Interviewer: We start with an antibody Fv against a bacterial HMA domain-containing protein.

The target sequence is: METINLTVSGMTCGTCVNHVEKAINSIAGVQRVEVDLASGAVKVEGNVSQHMKEIIEALEKDGYPAKISSDVSPQAKAKSGSCKSGTSCCCN

The starting design is: VH: EVQLVQSGAEVKKPGSSVKVSCKASGYTFRSADISWVRQAPGQGLEWMGEIVPILGITYYAQKFQGRVTITADESTSTAYMELSSLRSEDTAVYYCARTSPEFSTNLAYWGQGTLVTVSS VL: NFMLTQPHSVSESPGKTVTISCTRSSGSISRSSVQWYQQRPGSAPTTVIYRDSERPSGVPDRFSGSIDSSSNSASLTISGLKTEDEADYYCQSYDFSSNSYVFGGGTKLTVL

Here is the predicted structure of the unmutated complex.
């Protein structure tokens, strides 16, 4: 079991969080996803290091730029981004 | 800006090894992945492997599994590719390339290339 | 494990339009994103299209990329062809099952 920590941009509300969780959970080997909306931090647990590019590409395609976090926490801010949930940005 | 500067050309004998360096600058070394791609004279691009410094993981093309070793030294911001058991068909230009910040599978920044010639 | 197949060469006159195909051998072309690289003689490759159809800053809008799911292929289209476009062009995708970059065999574009 492995953990990958991501910094994900473009999450502005709980609807964005649900989209990010859904995108990541659809990928093989993912067992648990924890999202902190305020910081943009996303923790992915499972057999996941072999799927790192797949996870990041899925998020990027949905309009949520993602990077692997390490020792330096990026500034976490709620930001507007691409939304896939219909006529308005995520937080409806 | 982002630069990848590779070590100079090498002439090697069959059966030996070569280690090519790729010094990165203009960004935080751990924040992007480095791939190695070679090109034999008159031929296409051939991916060899990639190091993911933030995770300490390397991936290798099946063709090179067992002959190639890719490493990184974060303190010097340098990636290395070592190819062993050299043959004449390993004569090629070897490139290092870095992923883009905009898309994780786009090799957006390339080194100048290192010619490795394998001859007796 | 899949391959990307490109024509070996294409040629066209200045001012015309050329399309370079990139066909995926197994699994859907839409499964992963397609990049296109231009390589001039003696130089390293440069990205002209990423994520199927996006242009990096500085790439002219006469370069475009597209996906055709019915033929399982990607295409690079260059309109208003200029002599400076004469180069080798490579498509590239990613194989998530093996964590490998996959390059097409390359296409030599000649501008007559």

How does it sit?

Designer: The structures are predicted and every binding outcome is computed from them, with nothing measured. Numbering runs sequentially along each chain, without an antibody scheme.

The interface centers on target Lys53, in a helix. Heavy-chain Asp33 and Glu50 form salt bridges with it, light-chain Tyr101 hydrogen-bonds to it, and light-chain Tyr94 and Phe96 lie against it. Light-chain Arg31 pairs with target Glu54, and light-chain Ser33 hydrogen-bonds to target Glu57. To one side, hydrophobic CDR-H2 residues cover target Met52 and Ile68.

Interviewer: The first step is heavy-chain L55Y, at a CDR-H2 leucine resting on target Met52 and Ile68. Can you tell me whether it damages the interface?

Designer: Yes, predicted binding suffers badly. The variant cannot be placed on the target with confidence, so its contacts are unknown. Tyrosine may be too bulky for the space that leucine fills in this pose. The starting design remains the parent.

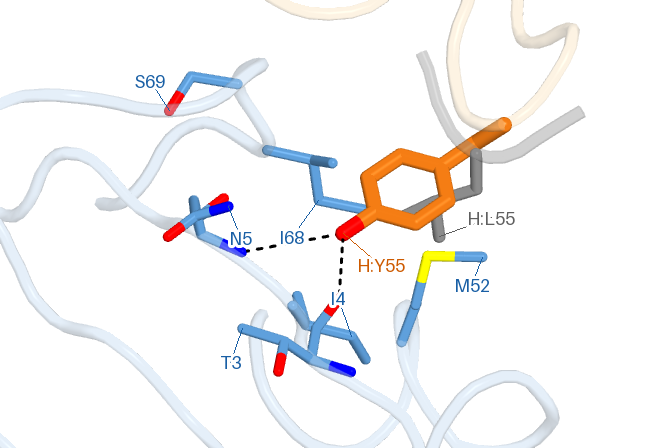
Heavy-chain L55Y near target Ile4, Met52 and Ile68, with the old side chain gray, the new one orange and target residues blue. Here and below, any dashes link polar atoms that lie close in one sampled model; the text goes by what most predictions agree on, which may be fewer bonds.

Interviewer: Heavy-chain L55I/S104G changes that leucine and a CDR-H3 serine with backbone hydrogen bonds to target Lys53 and Glu60. Does it reduce affinity?

Designer: Yes, predicted affinity falls sharply, and again no reliable pose emerges. Isoleucine branches closer to the backbone and glycine may loosen the loop, but either could be responsible. Neither is kept.

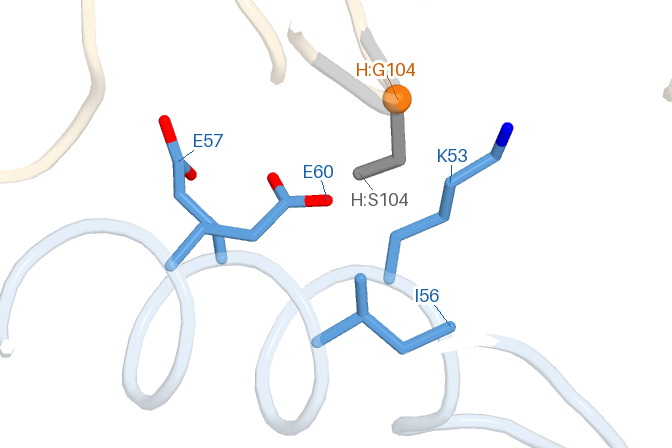
Heavy-chain S104G, with the variant laid onto the parent's pose, near target Lys53, Glu57 and Glu60.

Interviewer: Heavy-chain Ser100, in CDR-H3, has no consistent contact with the target. Does S100L enhance binding?

Designer: Yes, predicted binding improves, and this becomes the parent. The leucine makes no consistent contact either, but the interface shifts. Light-chain Arg51 gains a salt bridge with target Glu60, heavy-chain Val52 leaves target Met52, and heavy-chain Phe103 trades target Glu57 and Glu60 for Ile56 and Ile68. The benefit is probably indirect, through how CDR-H3 sits.

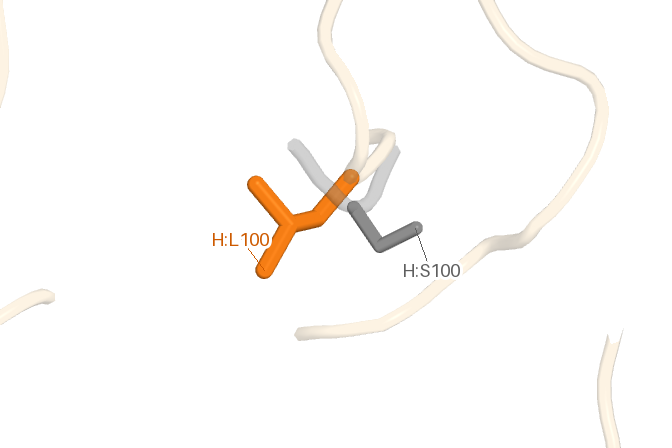
Heavy-chain S100L, with no target residue close enough to be drawn.

Interviewer: Next comes heavy-chain I57T with light-chain F96H. The isoleucine, in CDR-H2, touches target Ser49, and the phenylalanine, in CDR-L3, spans target Lys53, Glu54 and Glu57. Does the pair damage the interface?

Designer: No, binding is predicted to hold, though without a gain the parent stays. Threonine loses the contact with target Ser49, and neighboring CDR-H2 residues release target Ile4 and Ile68. Histidine keeps the ring's packing and adds a hydrogen bond to target Glu57, while light-chain Asp52 gains a salt bridge with target Lys61. The gains and losses may cancel.

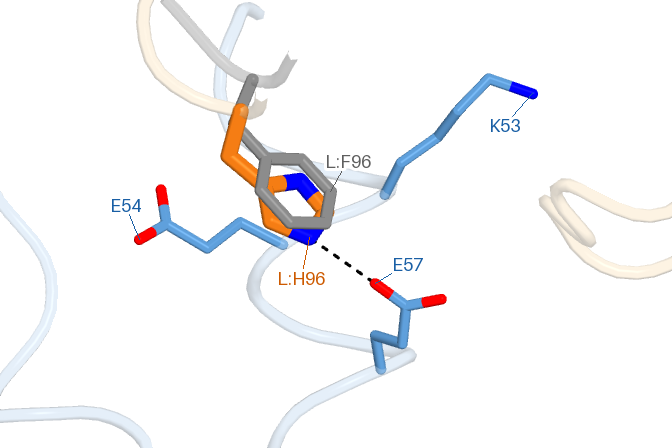
Light-chain F96H beside target Lys53, Glu54 and Glu57.

Interviewer: Does light-chain F96I, replacing that same ring on the helix, reduce affinity?

Designer: Yes, modelled affinity drops greatly, so it is discarded. Isoleucine reaches only target Glu54, and heavy-chain Leu55 loses target Ile68, although the bridge to target Lys61 appears again. A flat ring probably covers the long side chains on this helix better than a smaller, branched group does.

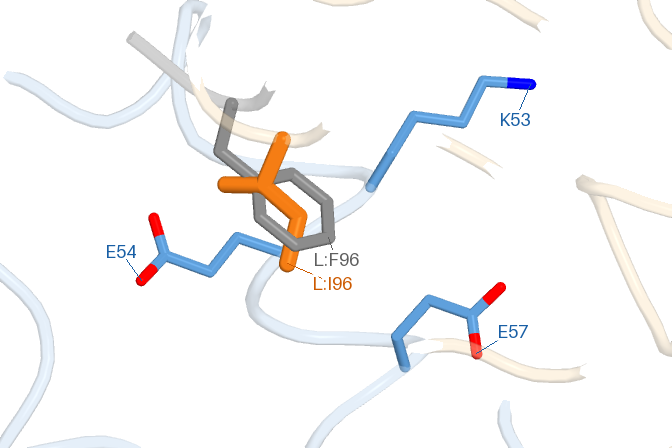
Light-chain F96I beside target Lys53, Glu54 and Glu57.

Interviewer: Light-chain S33I/Y94D replaces the CDR-L1 serine bonded to target Glu57 and the CDR-L3 tyrosine against target Lys53. Does it enhance binding?

Designer: No, it reduces predicted binding, and the parent stays. Isoleucine keeps the backbone hydrogen bond and touches target Glu57 and Glu60, but lacks serine's hydroxyl. Aspartate contacts target Lys53 while placing its negative charge close to target Glu57. Despite new bonds to target Lys61, target Lys53 loses its links to heavy-chain Asp33 and Ser104. Repulsion and a disturbed lysine site are plausible causes, though the two substitutions are not separated.

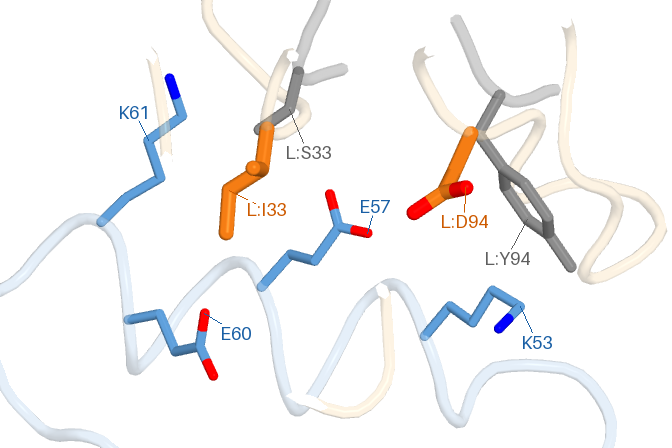
Light-chain S33I/Y94D with target Lys53, Glu57, Glu60 and Lys61.

Interviewer: Would light-chain Y94S alone, at that tyrosine against target Lys53, damage the interface?

Designer: Yes, binding is expected to suffer, so it is dropped. Serine makes no lasting target contact, and the bridge from light-chain Asp52 to target Lys61 does not compensate. This suggests that the ring matters as a wall for the lysine's hydrocarbon stem.

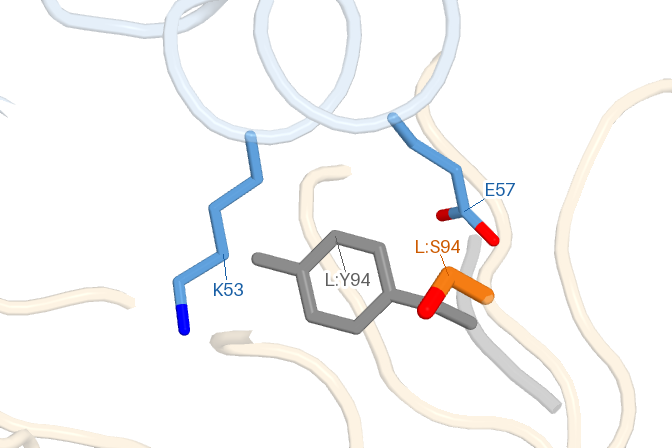
Light-chain Y94S near target Lys53 and Glu57.

Interviewer: In heavy-chain I54Q/F103T, the original CDR-H2 isoleucine touches target Ile68, and the CDR-H3 phenylalanine touches target Ile56 and Ile68. Does this step reduce affinity?

Designer: No, computed affinity seems steady, and the parent is unchanged. Glutamine still lies against target Ile68, threonine has no regular contact, and heavy-chain Leu55 loses target Ile4. The contacts don't explain why losing the ring costs so little.

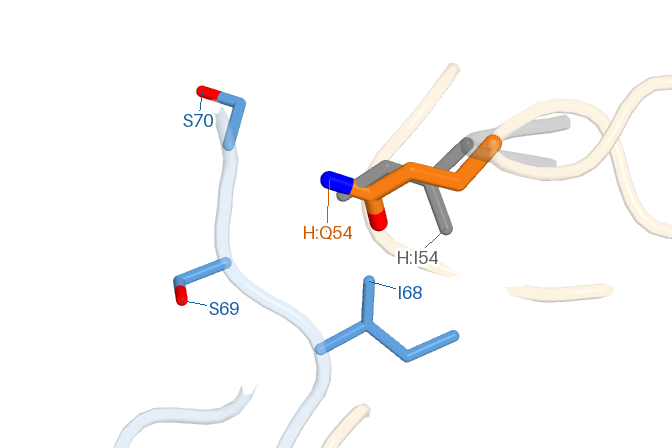
Heavy-chain I54Q near target Ile68, Ser69 and Ser70.

Interviewer: Heavy-chain L55Y comes up on this parent, where the leucine touches target Ile4, Met52 and Ile68. Does it enhance binding?

Designer: No, predicted binding is far weaker, with no trustworthy pose, and leucine stays. While this position nestles among those hydrophobic residues, there seems to be little room for a larger ring with a polar tip.

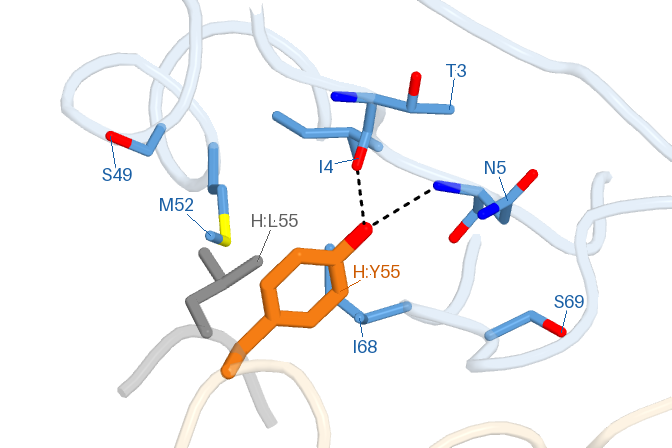
Heavy-chain L55Y near target Ile4, Ser49, Met52 and Ile68.

Interviewer: Now take heavy-chain F103W with light-chain S33K. The phenylalanine meets target Ile56 and Ile68, and the serine hydrogen-bonds to target Glu57. Do they damage the interface?

Designer: Yes, modelled binding suffers, and neither carries forward. Tryptophan finds no stable contact, while lysine touches target Glu57 without a salt bridge or serine's hydrogen bonds. Losing those bonds may be the cost, but the tryptophan could contribute too.

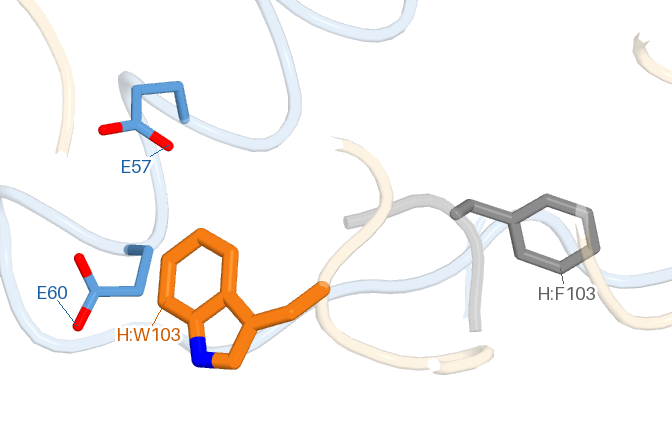
Heavy-chain F103W, with the parent laid onto the new pose, near target Glu57 and Glu60.

Interviewer: Heavy-chain P101E/E102P swaps two CDR-H3 neighbors. The proline grazes target Glu60, and the glutamate lies against target Lys67. Does the swap enhance binding?

Designer: Yes, it is predicted to, and it becomes the parent. Heavy-chain Glu101 forms a salt bridge with target Lys67, while the relocated proline just brushes target Ile56. Light-chain Asp52 pairs with target Lys61, and light-chain Arg31 adds packing against target Glu54. Heavy-chain Leu55 leaves target Ile4 and Ile68 for Ser49, which heavy-chain Ile57 releases. The swap probably aims the acid better at the lysine, though moving the proline may also reshape the loop.

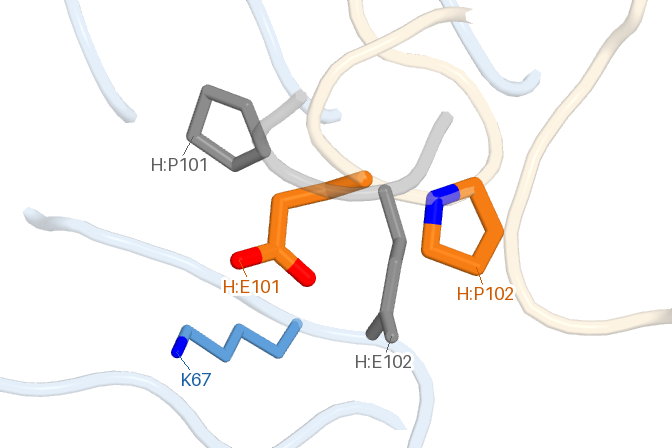
Heavy-chain P101E/E102P, with the previous parent laid onto the new pose, near target Lys67.

Interviewer: Light-chain Phe96 still spans target Lys53, Glu54 and Glu57. Does F96W reduce affinity?

Designer: No, predicted affinity is about level, and phenylalanine stays. Tryptophan covers the same residues, which fits a preference for a flat ring. Heavy-chain Thr105 gains a hydrogen bond to target Glu57, but the light-chain contacts gained in the previous step are lost.

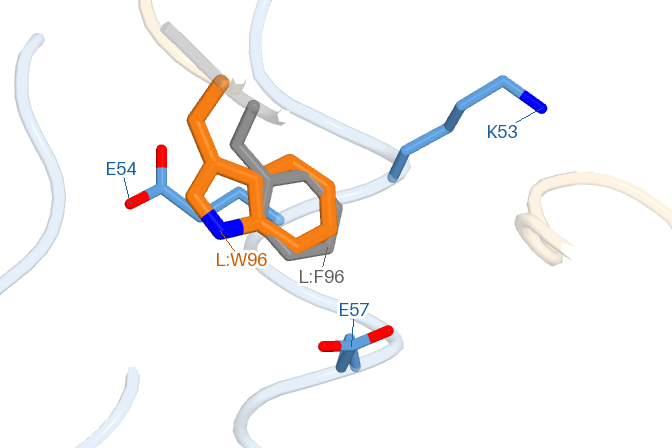
Light-chain F96W beside target Lys53, Glu54 and Glu57.

Interviewer: Heavy-chain Y59F/T105I changes a CDR-H2 tyrosine now only skimming target Ser49 and Gln50, and a CDR-H3 threonine against target Lys53. Does it damage the interface?

Designer: No, predicted binding benefits, making this the parent. Phenylalanine settles against target Gln50, and isoleucine reaches both target Lys53 and Glu57. Each substitution removes a hydroxyl and adds packing, so a better nonpolar fit is the likely reason, though neither can be credited alone.

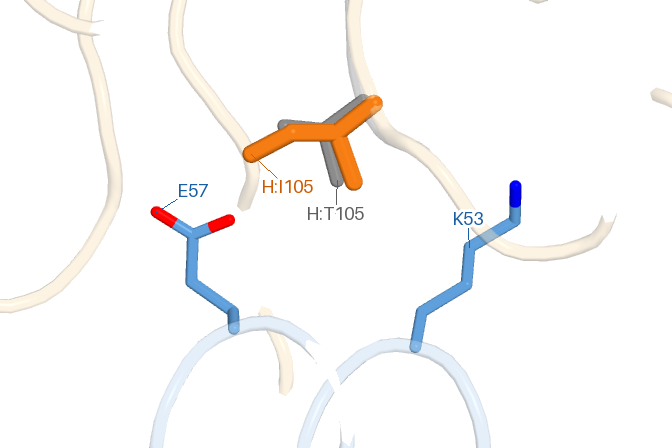
Heavy-chain T105I beside target Lys53 and Glu57.

Interviewer: Heavy-chain Leu55 now rests on target Ser49. Does L55Y enhance binding here?

Designer: No, computed binding is essentially unaltered, so the parent stays. Tyrosine reaches target Ile4, and heavy-chain Glu101 adds packing against target Lys67. The same substitution is very costly in the earlier parents. Having moved away from target Met52 and Ile68, the position presumably has room for a ring.

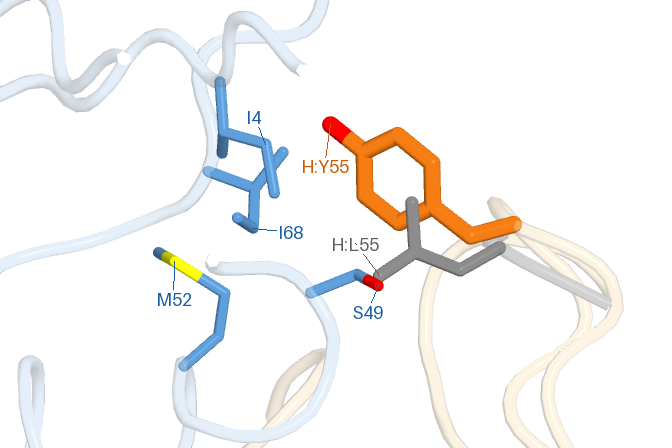
Heavy-chain L55Y with target Ile4, Ser49, Met52 and Ile68.

Interviewer: Consider heavy-chain F103Y with light-chain F96R. The former ring now touches target Met52, Lys53 and Ile68, and the latter target Lys53, Glu54 and Glu57. Does the pair reduce affinity?

Designer: Yes, predicted affinity decreases steeply, and both are rejected. Tyrosine keeps the old contacts and adds target Ile56. Arginine forms a salt bridge with target Glu54 but gives up Lys53 and Glu57, and light-chain Arg31 loses its own bridge to that glutamate. I suspect the lost ring and competition between the arginines, although this step does not clear the tyrosine.

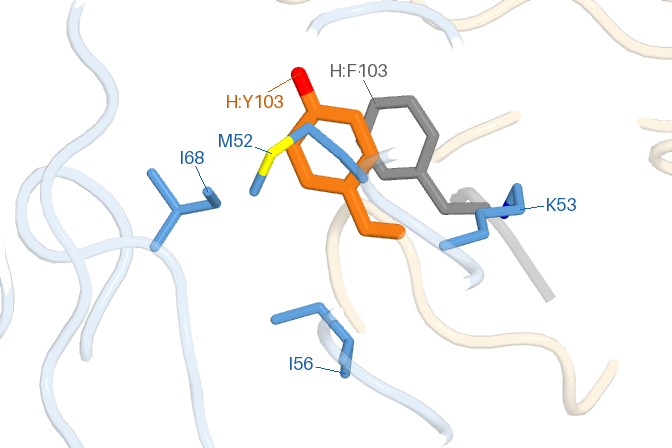
Heavy-chain F103Y among target Met52, Lys53, Ile56 and Ile68.

Interviewer: Which design comes out best overall?

Designer: The one with heavy-chain Y59F/S100L/P101E/E102P/T105I and the original light chain. Its predicted binding is far better than the starting design's, and its interface is modelled with confidence.

Its sequence is: VH: EVQLVQSGAEVKKPGSSVKVSCKASGYTFRSADISWVRQAPGQGLEWMGEIVPILGITFYAQKFQGRVTITADESTSTAYMELSSLRSEDTAVYYCARTLEPFSINLAYWGQGTLVTVSS VL: NFMLTQPHSVSESPGKTVTISCTRSSGSISRSSVQWYQQRPGSAPTTVIYRDSERPSGVPDRFSGSIDSSSNSASLTISGLKTEDEADYYCQSYDFSSNSYVFGGGTKLTVL

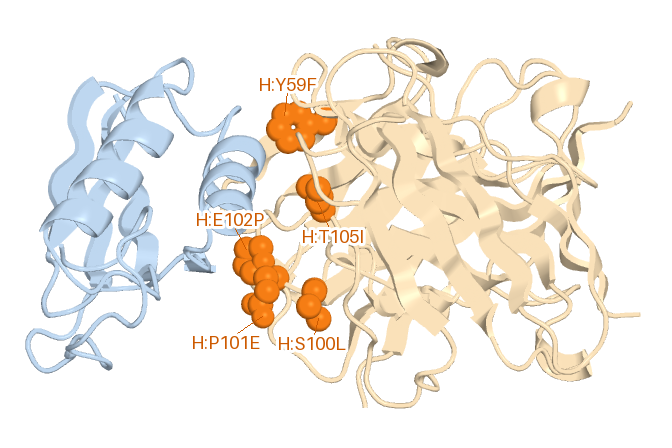
The whole final complex, with the target pale blue, the binder pale orange and side chains that differ from the start as orange spheres.

Interviewer: What does this target want from a binder?

Designer: The predictions favor enclosing target Lys53. Its charged tip takes acids at heavy-chain 33 and 50 and a hydrogen bond from light-chain Tyr101. Its stem suits packing from light-chain Tyr94, heavy-chain Ile105 and a flat ring at light-chain 96, where phenylalanine, tryptophan and apparently histidine serve.

Around that center, they favor complementary charges: light-chain Arg31, Arg51 and Asp52 facing target Glu54, Glu60 and Lys61 respectively, and heavy-chain Glu101 facing target Lys67. The best design also keeps a small hydrogen-bonding serine at light-chain 33 for target Glu57, lays heavy-chain Phe59 against target Gln50, and has leucine at heavy-chain 100, which helps without steady contact. Heavy-chain Ile54 and Phe103 cover target Ile68, though those positions seem more tolerant.

The predictions argue against removing the rings at light-chain 94 and 96, and against tyrosine at heavy-chain 55 while it sits on target Met52 and Ile68. Less certainly, they disfavor an acid beside target Glu57, a bulky residue at light-chain 33 and a second arginine at target Glu54. An extra salt bridge at the rim is not expected to repay lost packing around target Lys53.